# A minibinder for a Pyrobaculum SSO1393-like ring nuclease protein

The target is a CRISPR system ring nuclease SSO1393-like domain-containing protein from Pyrobaculum, possibly a single domain of it.

Target sequence: MTYLLAAAGLTILRKMGVDNPAGLVAARLDKYGDRCPQPSQVPELHAAEVLGGRLGARVGLELVATDTPESVAAARLILLCARVSGAAEPLGFYTVKRFAPGDYQGVAEFLRLAVERLRAAGGGYVSITSGFNLQVVYLALAGWLAGAKVIYVDEGGNLFEVPHVEICRLPHELGGAAAEGDQ

Starting binder, 63 residues: MLKKIFKKLLLKQIVKNRKKPFEIEVIDLGVLYIVEGNNSYAVFDSKEEVKEFLEEVKRELKK

In silico complex, binder last:
């Protein structure tokens, strides 16, 4: 089963009419499955479904989410709706801190975790179709560092594979010396 | 294979952090279950799978 890593955005909350994402606890949440949008309306599911169609097999989807109540709620619902629709095999998610200006340690940790997940899966794909803009940049970088393929899927279901970029050196703030030592 | 890899990664994360205060949370979504350990989350298909995983966690924490 092919692995797909994507950043969880908040689109699914709007599509499902979720007004209180922090309130998605303890209650019976299984009835949210009846409210799942079509996969084409949810960027994370759309990318997974289109990729699976191109590969001829359902992909395994993992999400990276910001550690905010709304992003965690979105990640949970994306995985639920992946199961309900069959658009992807839901694997799980992990959380990262929100980026702050000048916080290169936060960016380095985001990058390290994404590369770790891709390598643990034995490679696969990274989607830049969804998530927050700055996360998308560093997900593409993680994909190239891990030897994974970077994809974008537009609203019409056209799949673009972003050309591989050979990363020769990372800046010091992102662990440049350690990356050189791995060669 | 991927599901087993990610459950094993979650187990390793839980065991690695056993000396820190943390809680394992099970999120019941009906058609799937999410087990949360620290900041890593894995999907399980049934309550039976969650139970088996939690028993494995108990065994590993006793080592």
């Amino acid at each position: 089963m092919t692995y797909l890593l994507a950043a969880a955005g908040l689109t699914i909350l709007r599509k499902m009419g979720v007004d209180n994402p922090a309130g998605l606890v303890a209650a019976r949440l299984d009835k949210y499955g009846d409210r799942c949008p079509q996969p084409s309306q949810v960027p994370e599911l759309h990318a997974a479904e289109v990729l699976g169609g191109r590969l001829g097999a359902r992909v395994g989807l993992e999400l990276v989410a910001t550690d905010t109540p709304e992003s965690v709620a979105a990640a949970r619902l994306i995985l639920l709706c992946a199961r309900v629709s069959g658009a992807a095999e839901p694997l799980g998610f992990y959380t990262v801190k929100r980026f702050a200006p000048g916080d290169y340690q936060g960016v380095a940790e985001f990058l390290r975790l994404a590369v770790e997940r891709l390598r643990a899966a034995g490679g696969g794909y990274v989607s830049i179709t969804s998530g927050f803009n700055l996360q998308v940049v560093y997900l593409a970088l993680a994909g190239w560092l891990a030897g994974a393929k970077v994809i974008y899927v537009d609203e019409g279901g056209n799949l673009f594979e972003v050309p591989h970029v050979e990363i020769c050196r990372l800046p010091h703030e992102l662990g440049g010396a350690a990356a050189e030592g791995d060669q | 294979m991927l599901k087993k890899i990610f459950k094993k990664l979650l187990l390793k994360q839980i065991v690695k952090n056993r000396k820190k205060p943390f809680e394992i949370e099970v999120i019941d979504l009906g058609v799937l279950y999410i087990v949360e350990g620290n900041n890593s989350y894995a999907v399980f298909d049934s309550k039976e799978e969650v139970k088996e995983f939690l028993e494995e966690v108990k065994r590993e924490l006793k080592k």

The site centers on a target strand around Phe93, flanked by helices bearing Arg76, Arg83 and Arg117. Binder strand 3 pairs with this strand through backbone hydrogen bonds to Leu91, Phe93 and Thr95. Binder helix 1 rests against target Tyr3, Leu91 and Ala121, while strand 2 meets Arg76 and Arg83.

All structures here are models, and every binding outcome is a prediction drawn from them rather than a measurement. Each step is compared with the template, the best design up to that point.

## Step 1: S40V

The change is predicted to bind better. In binder strand 3, serine and valine both only graze target Phe93, Tyr94 and Arg117, so the contacts do not explain the gain. Valine's preference for strands may contribute. This variant becomes the template.

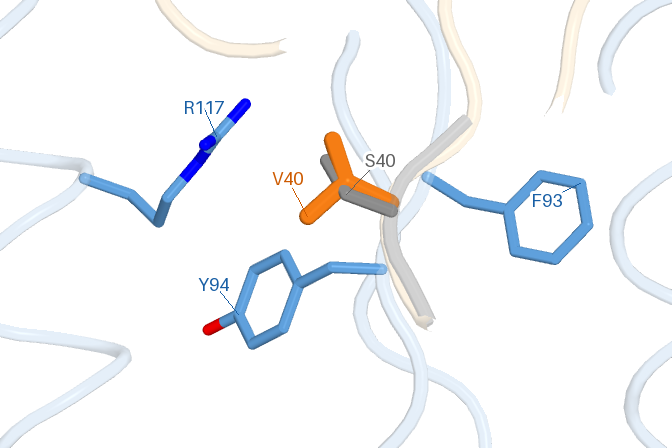
S40V beside target Phe93, Tyr94 and Arg117, with the old side chain gray, the new one orange and target residues blue. Only one of the repeated predictions is pictured each time, with dashes for its possible hydrogen bonds; the text counts only contacts that most of the models share.

## Step 2: E23K + N39I + A42V

Predicted affinity is higher. In strand 3, binder Ile39 keeps the backbone pairing that Asn39 makes with target Thr95 and adds packing against Val72, Phe93 and Thr95. A branched hydrophobic side chain suits this largely nonpolar patch.

Binder position 23, in strand 1, has no lasting target contact in either form, and position 42 only brushes target Leu91 and Gly92. Elsewhere, binder Ile5 gains target Ala120 and binder Ile27 leaves Arg76, among other shifts. Ile39 is a plausible contributor, but it is not tested alone. All three changes carry forward.

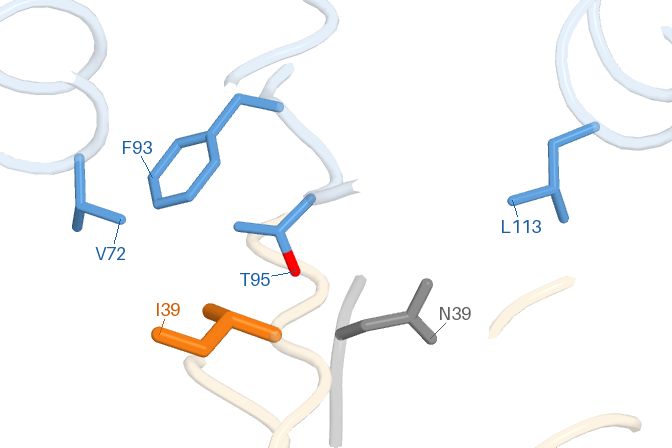
N39I with target Val72, Phe93, Thr95 and Leu113.

## Step 3: L32N + V40S

This pair is predicted to bind better. In strand 2, binder Leu32 only skims target Phe93, whereas Asn32 hydrogen-bonds to Arg76, its amide being a natural acceptor for arginine. Position 40 returns to serine and stays marginal to the interface. Since valine is favored there in step 1, Asn32 is the likelier source of the gain, though the background now differs. Both changes enter the template.

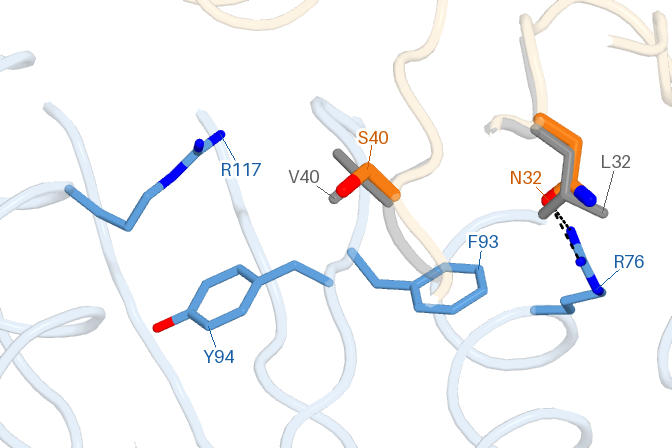
V40S and L32N near target Arg76, Phe93, Tyr94 and Arg117.

## Step 4: I5Y + N38Q

Predicted affinity is about the same. In helix 1, binder Tyr5 loosens the packing that Ile5 makes on target Ala120. In strand 3, Asn38 hardly reaches target Thr95, while the longer Gln38 hydrogen-bonds to Asp67, Thr95 and the Val96 backbone. Gains and losses may cancel, and the template stands.

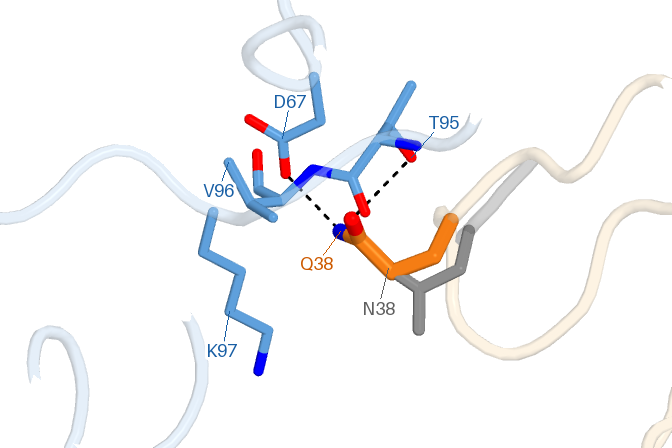
N38Q with target Asp67, Thr95, Val96 and Lys97.

## Step 5: F6H + L9I + Y41F

The variant is predicted to bind worse. Binder Phe6, in helix 1, packs against target Tyr3, Leu91 and Arg117. His6 keeps the first two and hydrogen-bonds to Glu62, while neighboring Ile9 takes up packing on Arg117. Binder Phe41 preserves the tyrosine's contacts with target Leu79 and Phe93. A polar ring at position 6 may suit its greasy neighbors less well, but the loss of the Tyr41 hydroxyl could also matter. None is kept.

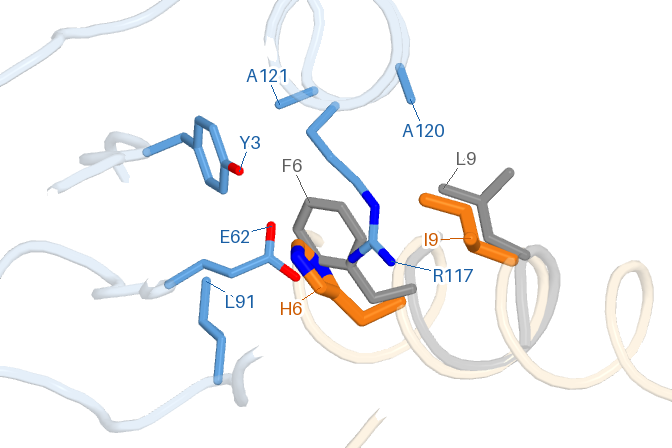
F6H and L9I among target Tyr3, Glu62, Leu91, Arg117, Ala120 and Ala121.

## Step 6: E25L + D45K

Predicted affinity is lower. Binder loop residue Asp45 lies near the like charge of target Glu89, so lysine might seem a better match, yet Lys45 finds no steady partner. Leu25, in strand 1, loses the glutamate's faint contact with target Ala26. These contacts leave the decline unexplained, and the template is retained.

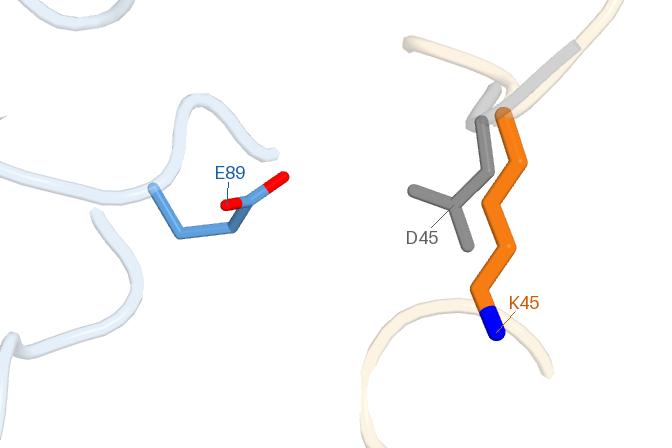
D45K with target Glu89.

## Step 7: S40T

This single change is predicted to bind far worse. Like serine, binder Thr40 only grazes the target. Next door, however, binder Ile39 loses its packing on target Val72 and Phe93, and binder Lys3 approaches the like charge of Arg83. A shift in how the binder sits may be responsible. Branching alone is a poor explanation, given valine's result in step 1. Ser40 stays.

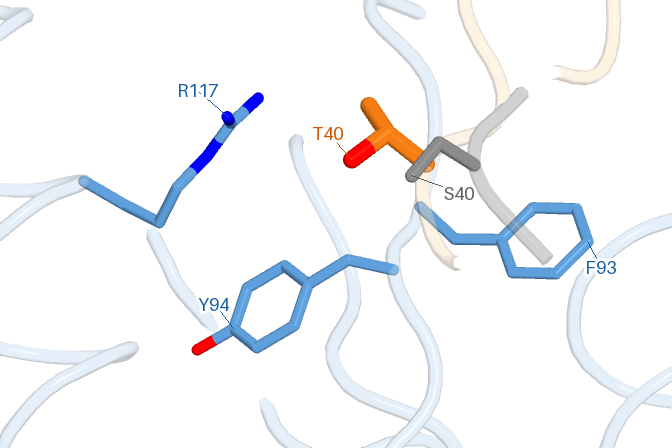
S40T beside target Phe93, Tyr94 and Arg117.

## Step 8: L2V

Predicted affinity is essentially unchanged. Binder Leu2, at the start of helix 1, packs against target Met1, Tyr3, Leu91 and Ala121, while the shorter valine reaches only Met1. The lost contacts apparently contribute little. The template keeps leucine.

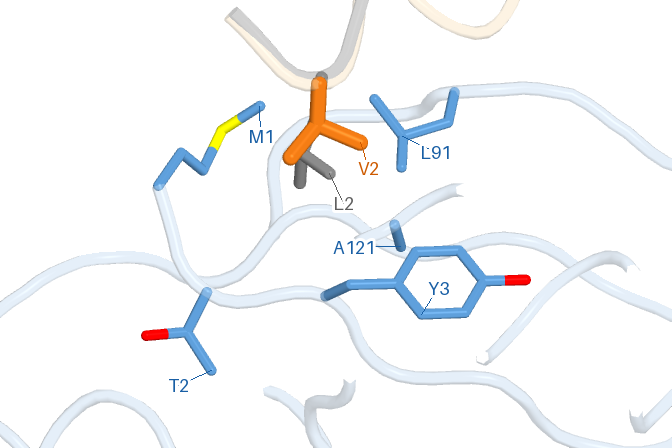
L2V with target Met1, Thr2, Tyr3, Leu91 and Ala121.

## Step 9: I5W

The tryptophan variant is predicted to bind worse. Binder Ile5 packs on target Ala120, which Trp5 only brushes, much as Tyr5 does. A compact aliphatic side chain seems to fit this small helix residue more closely than a broad ring. Ile5 remains.

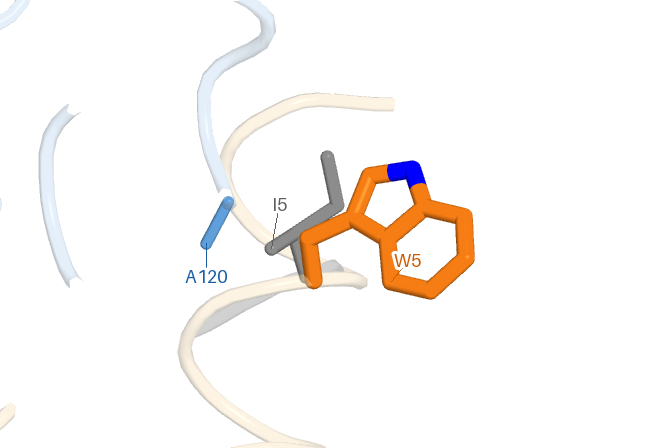
I5W next to target Ala120.

## Step 10: N32L + V43F + E55K

Predicted affinity is far lower. Binder Leu32 gives up the hydrogen bond to target Arg76. In strand 3, Phe43 retains valine's contacts with target Pro90 and Leu91 and extends to Leu79 and Arg83, while binder Ile39 loses its packing on Thr95. Position 55, in helix 2, has no stable target contact either way. The missing hydrogen bond fits step 3, though crowding by Phe43 is also possible. The variant is dropped.

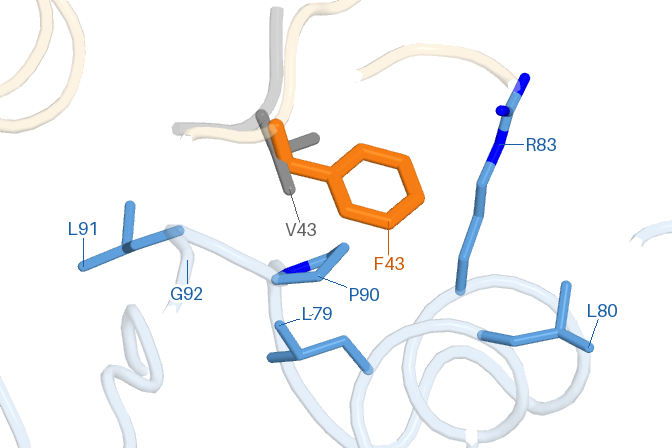
V43F among target Leu79, Leu80, Arg83, Pro90, Leu91 and Gly92.

## Step 11: L2W + D28V + Y41V

This combination is predicted to bind far worse, and the model cannot place it reliably, so its contacts are unknown. In the template, binder loop residue Asp28 packs on target Arg28 and hydrogen-bonds to the target's Leu29 backbone, a bond valine's side chain cannot make. Val41 removes the ring covering target Leu79 and Phe93, and Trp2 adds bulk near Tyr3. Any of these could contribute, and none carries forward.

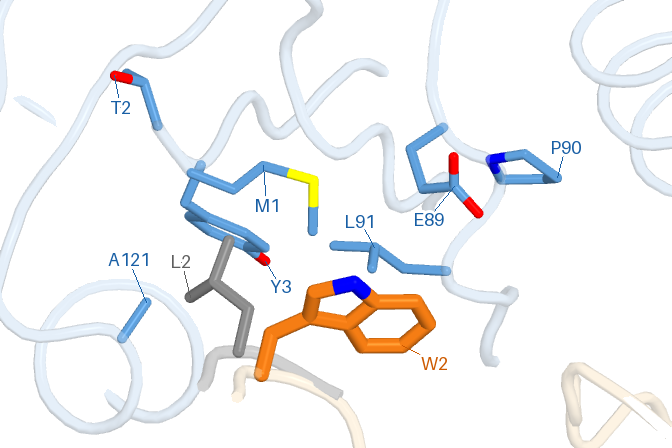
L2W laid onto the template's pose, with target Met1, Thr2, Tyr3, Glu89, Pro90, Leu91 and Ala121.

## Step 12: D28E + Y41F + V43P

Predicted affinity is lower. Binder Pro43 still packs on target Pro90 and Leu91 but, lacking an amide hydrogen, loses the backbone bond to Leu91. Binder Glu28 adds contacts with target Asp30 while remaining close to its negative charge, and Phe41 again matches tyrosine's contacts. Weakened strand pairing is a reasonable, unisolated explanation. The template holds.

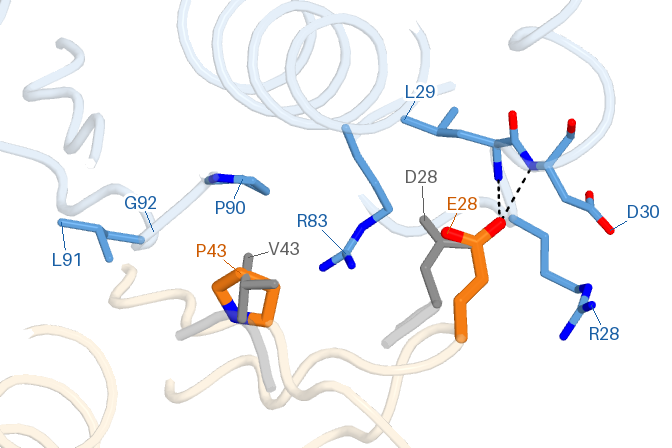
D28E and V43P with target Arg28, Leu29, Asp30, Arg83, Pro90, Leu91 and Gly92.

## Step 13: L2V + N32D + S40G

The design is predicted to bind far worse. Binder Val2 packs only on target Tyr3, but L2V alone is neutral, which points toward the other changes. Despite its complementary charge, binder Asp32 loses the hydrogen bond to target Arg76. Gly40 keeps serine's faint contacts, yet may make strand 3 too flexible. All three are discarded.

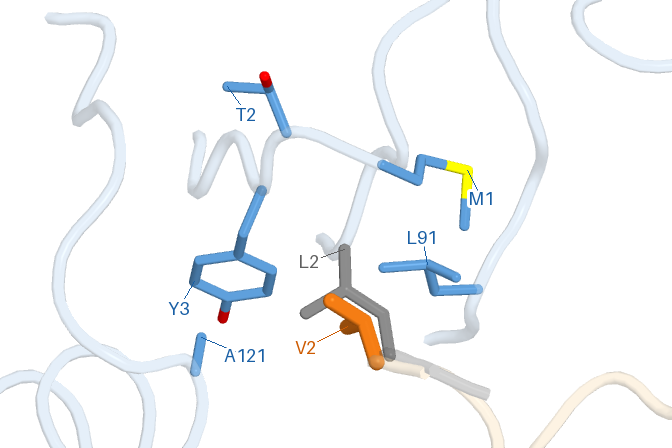
L2V near target Met1, Thr2, Tyr3, Leu91 and Ala121.

## Step 14: N32Y + S40P

Predicted affinity is far lower. Binder Tyr32 keeps a hydrogen bond to target Arg76, adds one to the Val25 backbone, and packs on Arg76 and Phe93. Pro40 scarcely contacts the target, but adjacent Ile39 loses both its backbone pairing with Thr95 and its packing on Val72 and Phe93. Proline probably distorts the strand, although Tyr32 may share the responsibility. Neither is adopted.

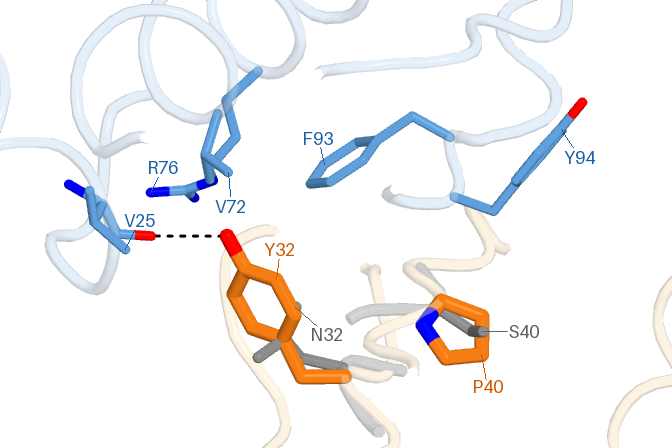
N32Y and S40P with target Val25, Val72, Arg76, Phe93 and Tyr94.

## Step 15: K3H + I5E + V43L

This set is predicted to bind worse. In helix 1, binder His3 replaces lysine's salt bridge to target Glu89 with a hydrogen bond, and Glu5 loses the packing on Ala120. Binder Leu43 keeps valine's contacts and adds target Leu79. The helix losses may outweigh that addition, and the template is unchanged.

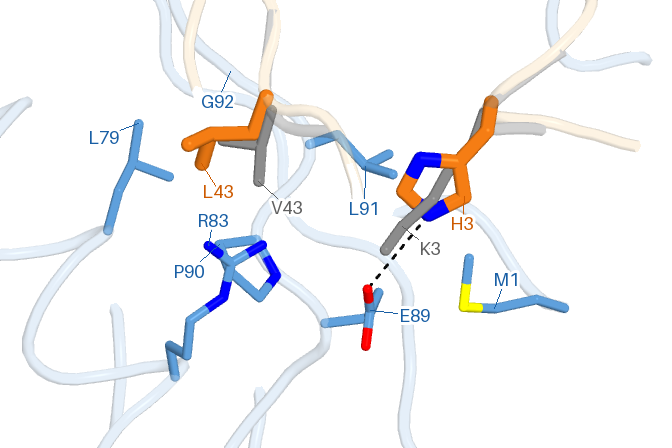
V43L and K3H with target Met1, Leu79, Arg83, Glu89, Pro90, Leu91 and Gly92.

## The resulting design

The best design comes from step 3 and differs from the start by E23K + L32N + N39I + A42V. It is predicted to bind far better than the starting binder, and its interface is modeled with confidence.

Final sequence: MLKKIFKKLLLKQIVKNRKKPFKIEVIDLGVNYIVEGNISYVVFDSKEEVKEFLEEVKRELKK

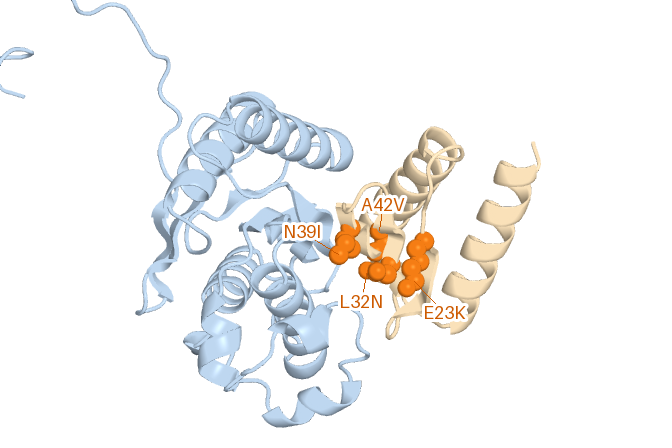
The final complex, with the target pale blue, the binder pale orange and the side chains that differ from the start as orange spheres.

## What this target wants

The predictions favor an intact binder strand whose positions 39, 41 and 43 pair with target Thr95, Phe93 and Leu91. The preferred side chains are a hydrophobic isoleucine at 39, tyrosine at 41 and a compact valine at 43. Beside this strand, they favor a neutral hydrogen-bond acceptor, Asn32, facing target Arg76, with binder Asp28 bonding to the target's Leu29 backbone.

In binder helix 1, the favored pattern is Lys3 against target Glu89, an aliphatic Ile5 on Ala120 and an aromatic Phe6 against Tyr3 and Leu91. Position 2 tolerates leucine or valine. Many of these preferences rest on combined changes and remain inferences.

The predictions disfavor tryptophan at binder position 5, threonine at 40 and, less directly, proline or glycine in the pairing strand. Extra contacts alone do not raise predicted affinity, and the variants in which Ile39 loses packing all fare far worse.